A phenylalanine on a helix near the end of the target chain sat at the heart of this binding site, with an isoleucine beside it and acidic residues just beyond. The target was tetratricopeptide repeat protein 5, from a flowering plant, and the binder was a 117-residue nanobody. Every structure and every shift in binding described here came from computation, not measurement.

The target sequence: MGLALVMHRSLEGPAVFEMLNKALEVARREKRVTEERSIRILIAQMHVAKGELEEALKKFQGLVSDNPRDFRPYLCQGIIYSLLGRNEAAAEQFETYQSLVPDEFPQRIFLDDVVLEAKTKPR

The starting nanobody: QLQLVESGGGLVQAGGSLRLSCTASGSIRSAGWFRQGPGKEREFVAVIGRDPSRTYYVDSVKGRFTISRDNAKNTLYLQMNSLKSEDTAVYYCAAQDKRTLNFELYWGKGTRVTVSS

This is the structural model for those sequences.
Amino acid sequence: MGLALVMHRSLEGPAVFEMLNKALEVARREKRVTEERSIRILIAQMHVAKGELEEALKKFQGLVSDNPRDFRPYLCQGIIYSLLGRNEAAAEQFETYQSLVPDEFPQRIFLDDVVLEAKTKPR
Amino acid sequence: QLQLVESGGGLVQAGGSLRLSCTASGSIRSAGWFRQGPGKEREFVAVIGRDPSRTYYVDSVKGRFTISRDNAKNTLYLQMNSLKSEDTAVYYCAAQDKRTLNFELYWGKGTRVTVSS
């Protein structure tokens, strides 16, 4: 997920989940790769919000396999590993995130400060 | 659940100044101001990090607007100088809850700023 996802989120309830799955099917049928990928990130983030961390990791690992240059799955996996107390794995993901994230874009501060919090909070 | 309340909006003449405040019900990590003008989509205005020296502004407000924070009061400020009619909008504050490890933003209900010529 990018910053726009975090700032515009209404990721609650079965109706939202059903809408996202329908949108995913349409994006796949029409071969809209960028839209499909954005929807997949949203779905994975819903699993994080529900506390389904193992399922979320599986989703993000698939997103990495499909596009290893996208920083978003690494950022999200880093947070998940931090929540699981897997600090070395989290650090590796955050390093990859920082190597891939654009140098400057609006609201990057919101992402970087979550990473900083994850690195400094004892587990 | 973090609650945010904006204040300081109002009617002001072009060239004038206003100071917006946003008080949070708890500690905040990063925070920012957004605005939605009539018939427009909500747009980013300014953001401030945990380190208050880390700030970023949309180009149209650089040099005119200053974001700041007072962590002891859980309060975020936006000083708006040299106001223009195009700054007319509902201004929203948004913040991350310092107590959670996620990207979720909480939003205030907004405060209206009207800049008249």

Residues are numbered sequentially along each chain, not by an antibody scheme. Each step altered the best design so far, called the parent sequence, and only changes that improved on it were carried forward.

The first step changed the binder's Asn102, which only grazed the target's Val114, to Ser. Were the binder to take on this change, the prediction ran, binding would stay about the same. Serine brushed the target's Met7 and Val114, while the binder's Arg54 stopped resting against target Ile109. Neither side chain at position 102 seemed to contribute much.

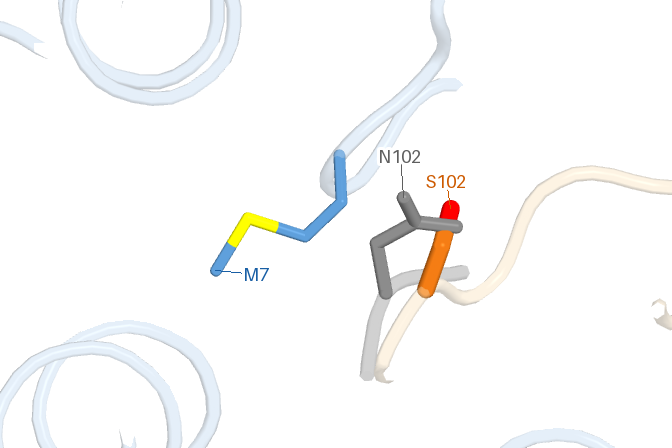
Asn102 to Ser, with the old side chain in gray, the new one in orange and the target's Met7 in blue. Here and below, any dashes link polar atoms that lie close in one sampled model; the text counts only contacts that most of the models share.

Next, the binder's Arg54 became Ser. The arginine had lain against the target's Ile109 and formed salt bridges with its Asp112 and Asp113. The predicted effect on binding, judged against the parent sequence, was a large reduction. The variant could not be placed reliably on the target, probably because a short, neutral serine could neither reach those aspartates nor complement their charge.

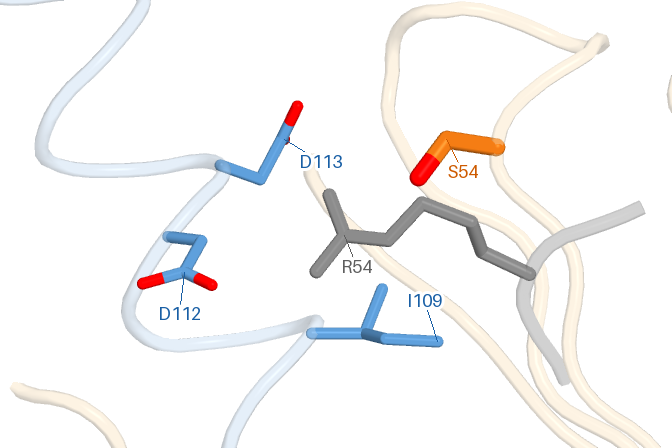
Arg54 to Ser, with the target's Ile109, Asp112 and Asp113.

Step three took the binder's Gly32, in faint contact with the target's Phe110, to Ala. Should alanine be adopted, the target was expected to be held about as tightly as before. The added methyl group settled against Phe110, but the binder's Arg54 lost its salt bridge to target Asp113, so gain and loss may have cancelled.

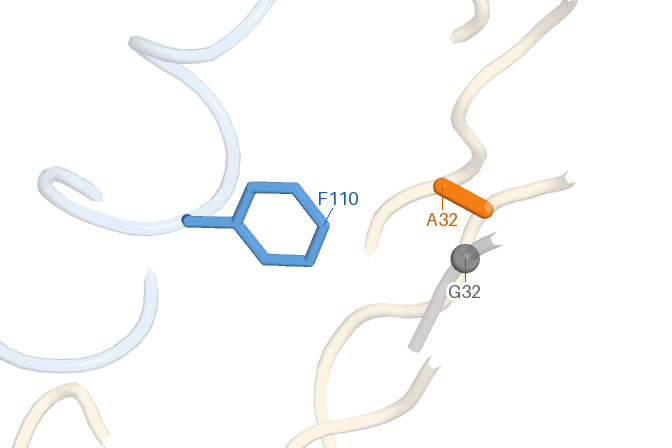
Gly32 to Ala, beside the target's Phe110.

The binder's Ser30 sat against the target's Phe110 and hydrogen-bonded to its Asp113, and step four changed it to Phe. Were the binder to carry this ring, the computed result would be a severe loss of binding. No trustworthy arrangement of the complex emerged. Losing the hydroxyl that bonded to Asp113 was a likely cause, perhaps compounded by crowding.

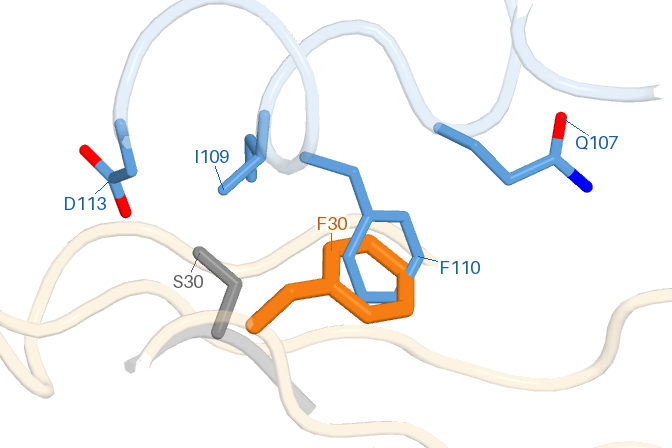
Ser30 to Phe, laid onto the parent's pose near the target's Gln107, Ile109, Phe110 and Asp113.

Step five shortened the binder's Glu104 to Asp. The glutamate had leaned on the target's Arg9, a loop residue, and formed a salt bridge with it. Against the parent sequence, the predicted effect was an improvement in binding, and Asp104 was carried forward. The aspartate kept the negative charge yet only skimmed the target's Val6, Met7, His8 and Arg9, so the contacts did not explain the gain.

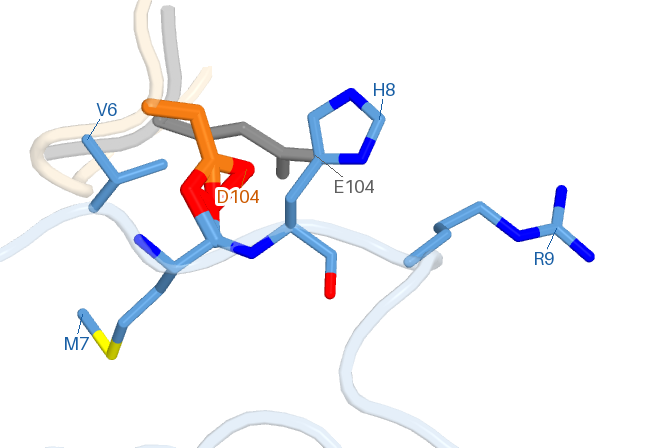
Glu104 to Asp, with the target's Val6, Met7, His8 and Arg9.

Then came Leu101 to Ile, at a binder position nestled among the target's Ile79, Leu83, Glu117 and Ala118. With isoleucine adopted, the target was predicted to be held more weakly. The new side chain kept Ile79 and Ala118 and reached the target's Lys121, but gave up Leu83 and Glu117, and the binder's Arg50 came away from target Leu116. Isoleucine branches closer to the backbone than leucine, which may have suited this space between helices less well.

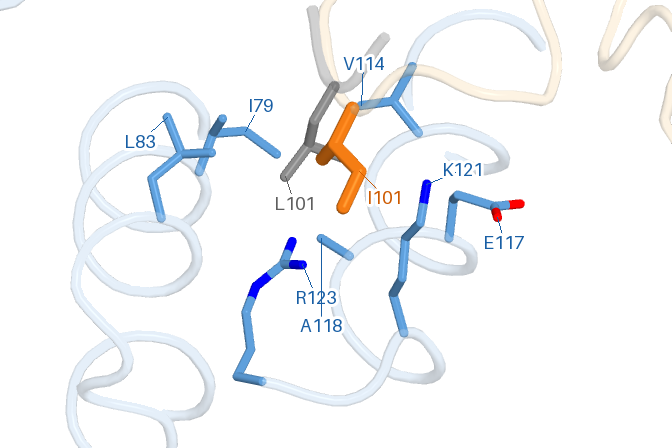
Leu101 to Ile, among target residues including Ile79, Leu83, Glu117, Ala118 and Lys121.

Step seven combined Gln96 to Arg with the same Leu101 to Ile. The binder's Gln96 had touched the target's Phe110 and hydrogen-bonded to its backbone, while Leu101 lay between the helices as before. Were the binder to take on both, the modelled result would be a large loss of binding. The variant had no dependable position on the target. Since Ile101 alone had cost less, losing the glutamine's hydrogen bond plausibly added to the damage, though Arg96 was never tried by itself.

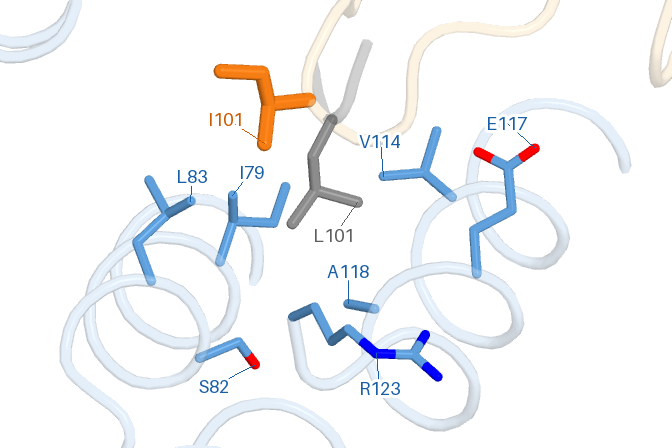
Leu101 to Ile, with target residues including Ile79, Ser82, Leu83, Val114 and Ala118.

Step eight changed the binder's Ser30, the neighbor of target Phe110 and Asp113, to Ala. The computed effect relative to the parent sequence was a steep drop in binding, and the bound arrangement was left uncertain. Alanine is essentially serine without its hydroxyl, so bulk could not be blamed here. That pointed to the hydrogen bond with Asp113.

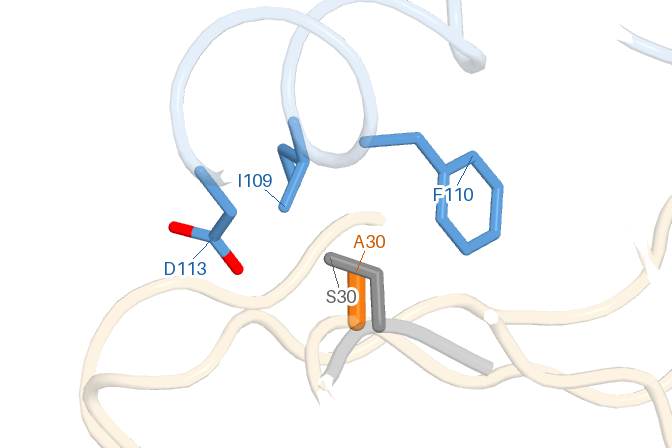
Ser30 to Ala, with the target's Ile109, Phe110 and Asp113.

In step nine, the binder's Arg50 became Lys. The arginine had made a backbone hydrogen bond to the target's Asp113, lain along Asp113 and Leu116, and formed a salt bridge with Glu117. Should lysine be adopted, the target was expected to be held far more weakly. Only the backbone hydrogen bond survived. Positive charge alone was apparently not enough without arginine's longer reach and broad, flat tip.

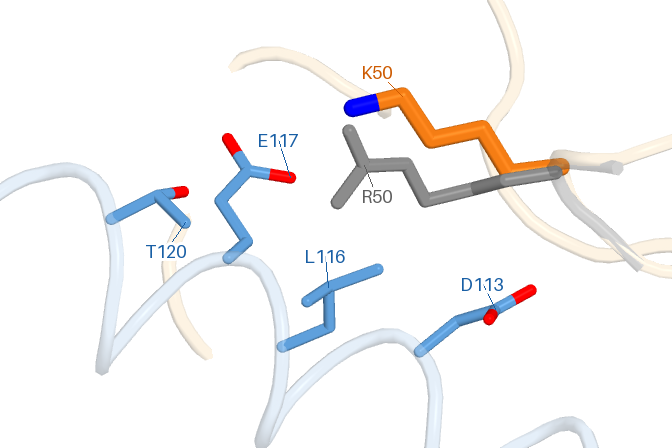
Arg50 to Lys, with the target's Asp113, Leu116, Glu117 and Thr120.

Next door, the binder's Gly49 made only glancing contact with the target's Ile109 and Asp113, and step ten changed it to Ser. Were the binder to accept serine here, the predicted result would be much poorer binding. No clear binding position was found. There may have been no room for a side chain, or the backbone may have needed glycine's flexibility to position Arg50.

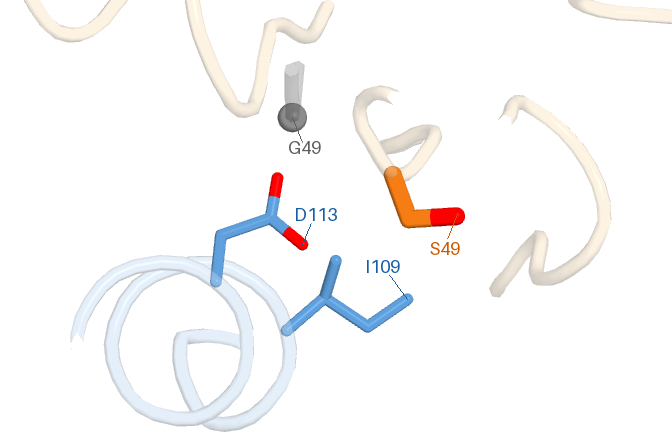
Gly49 to Ser, near the target's Ile109 and Asp113.

Step eleven changed the binder's Phe103 to Leu. The ring had occupied a hydrophobic patch formed by the target's Leu75, Ile79, Leu111 and Val114. Judged against the parent sequence, the computed effect was better binding, and Leu103 was kept. Leucine still met Leu75, Ile79 and Val114, and traded Leu111 for the target's Leu5. A smaller, more flexible side chain perhaps fitted the patch more comfortably.

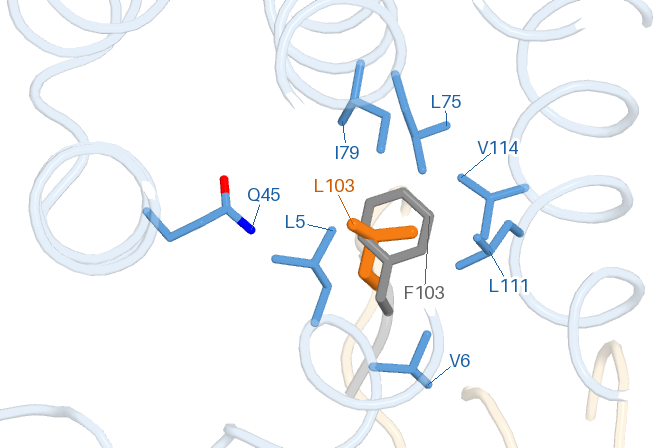
Phe103 to Leu, among target residues including Leu5, Leu75, Ile79, Leu111 and Val114.

Step twelve paired Lys98 to Arg with Asn102 to Ser. These binder residues had scarcely reached the target's Glu117 and Val114, respectively. With both adopted, the target was predicted to be held more tightly, and the pair joined the parent sequence. The contacts offered no explanation: Arg98 sat near the like charge of target Lys121, Ser102 still only grazed Val114, and the binder's Arg50 lost its contact with target Leu116. Ser102 alone had been neutral in an earlier parent, which hinted at Arg98 or the combination without settling the matter.

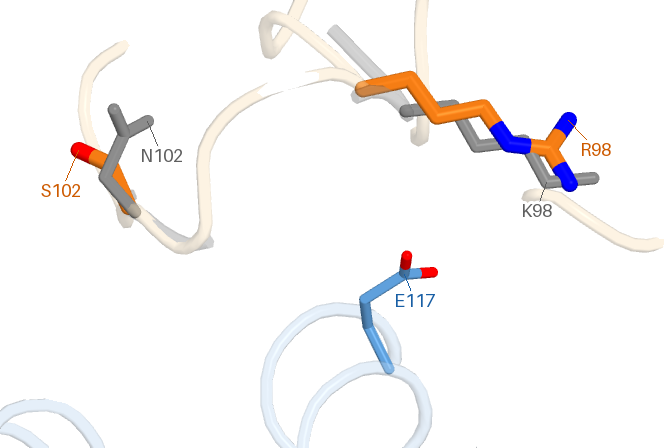
Lys98 to Arg and Asn102 to Ser, with the target's Glu117.

Another pair followed in the binder, Ser30 to Arg and Leu101 to Phe. The serine had engaged the target's Phe110 and Asp113, and the leucine its Ile79, Leu83, Val114, Glu117 and Ala118. Were the binder to take on both, the expected result would be a heavy loss of binding. The complex could not be modelled with confidence. A lost hydrogen bond or an oversized ring could have been responsible, and this step could not separate them.

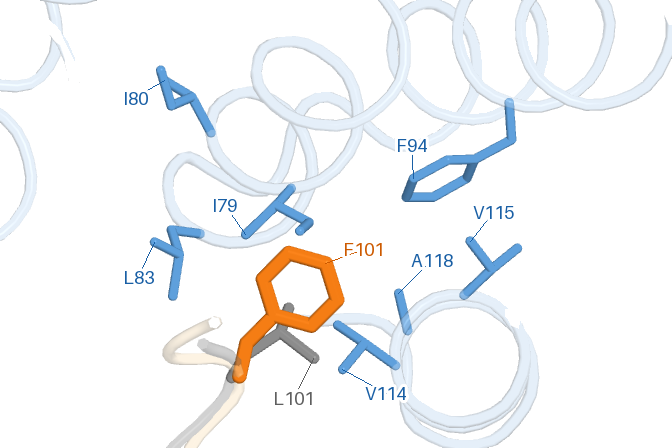
Leu101 to Phe, laid onto the parent's pose among target residues including Ile79, Leu83, Val114 and Ala118.

Step fourteen made Ser30 to Arg on its own, again replacing the binder hydroxyl that bonded to target Asp113. Its predicted effect, set against the parent sequence, was a large reduction in binding, with no reliable placement on the target. Arg30 was therefore enough to account for the previous loss, leaving the effect of Phe101 unknown. Even a charge complementary to the aspartate seemed no substitute for serine's compact hydrogen bond.

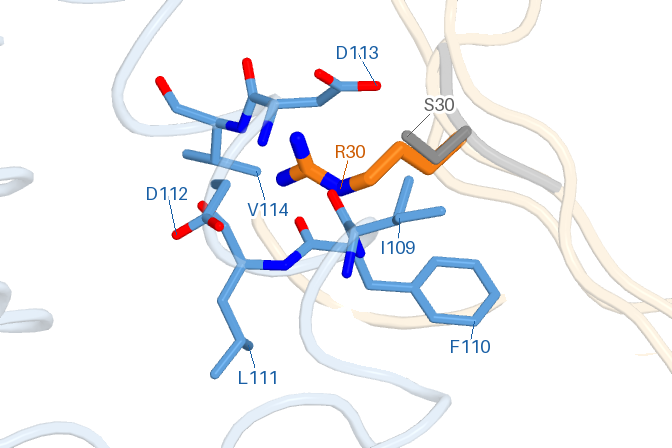
Ser30 to Arg, laid onto the parent's pose beside the target's Ile109 through Val114.

Step fifteen changed the binder's Gly49 to Tyr and Thr55 to Pro. The glycine had lightly touched the target's Ile109 and Asp113, while the threonine had no consistent contact. Should both be adopted, the target was computed to be held far more weakly. How this variant would sit was unclear. A bulky tyrosine was suspect where even serine had fared badly, but proline could also have distorted the backbone.

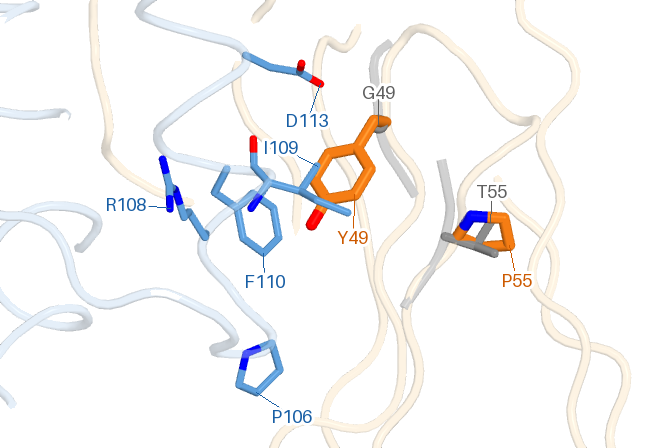
Gly49 to Tyr and Thr55 to Pro, laid onto the parent's pose near the target's Pro106, Arg108, Ile109, Phe110 and Asp113.

Step sixteen changed the binder's Asp104 to Asn. In the current parent sequence, the aspartate did rest against the target's Arg9 and form a salt bridge with it. Were the binder to take on asparagine, the predicted result would be essentially unchanged binding. The neutral amide lost Arg9 and merely brushed target Met7, suggesting that this salt bridge was worth little.

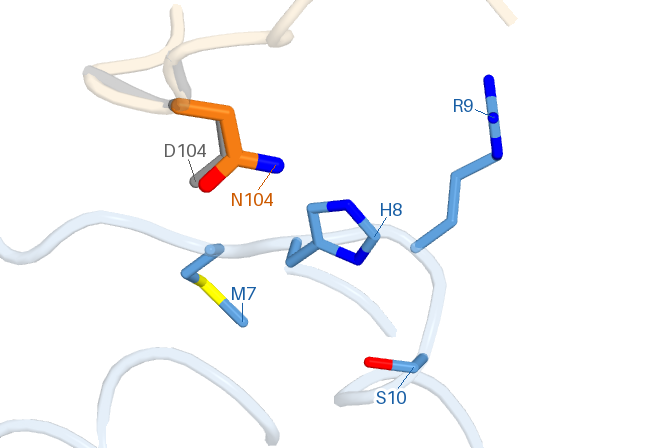
Asp104 to Asn, with the target's Met7, His8, Arg9 and Ser10.

The best design was thus the one from step twelve, carrying Lys98 to Arg, Asn102 to Ser, Phe103 to Leu and Glu104 to Asp. It was predicted to bind far better than the starting nanobody, through a confidently modelled interface.

Its sequence: QLQLVESGGGLVQAGGSLRLSCTASGSIRSAGWFRQGPGKEREFVAVIGRDPSRTYYVDSVKGRFTISRDNAKNTLYLQMNSLKSEDTAVYYCAAQDRRTLSLDLYWGKGTRVTVSS

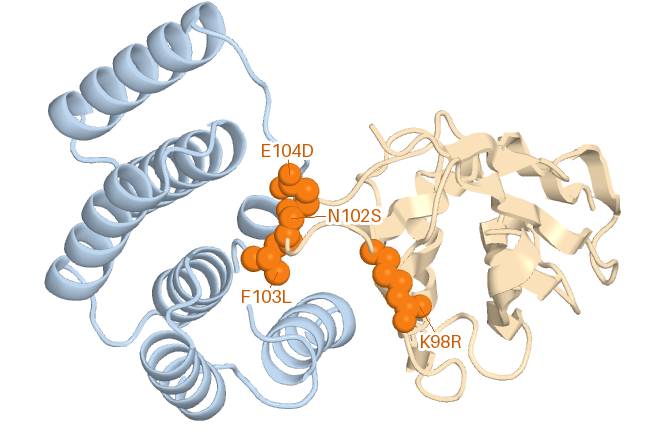
The whole final complex, with the target in pale blue, the binder in pale orange and the side chains that differ from the start as orange spheres.

Overall, the predictions favored a binder built around the target helix bearing Ile109, Phe110, Asp113 and Glu117. Its acidic residues were met by arginines at binder positions 29, 50 and 54, and by the small hydroxyl of Ser30. The target's Phe110 was surrounded by the binder's Ser30, Val47, Gln96 and Leu105, with the glutamine also bonding to its backbone. On the hydrophobic surface around target Ile79 and Val114, leucine was preferred at both binder positions 101 and 103. Near target Arg9, position 104 did best with a short polar side chain, charged or not, and Arg98 and Ser102 were favored as a pair.

The predictions argued against replacing the binder's Ser30, adding a side chain at Gly49 or cutting Arg54 down to serine. They also warned against seemingly conservative swaps at closely fitted positions, namely lysine at 50 and isoleucine at 101, where keeping the charge or the hydrophobicity did not preserve the contacts.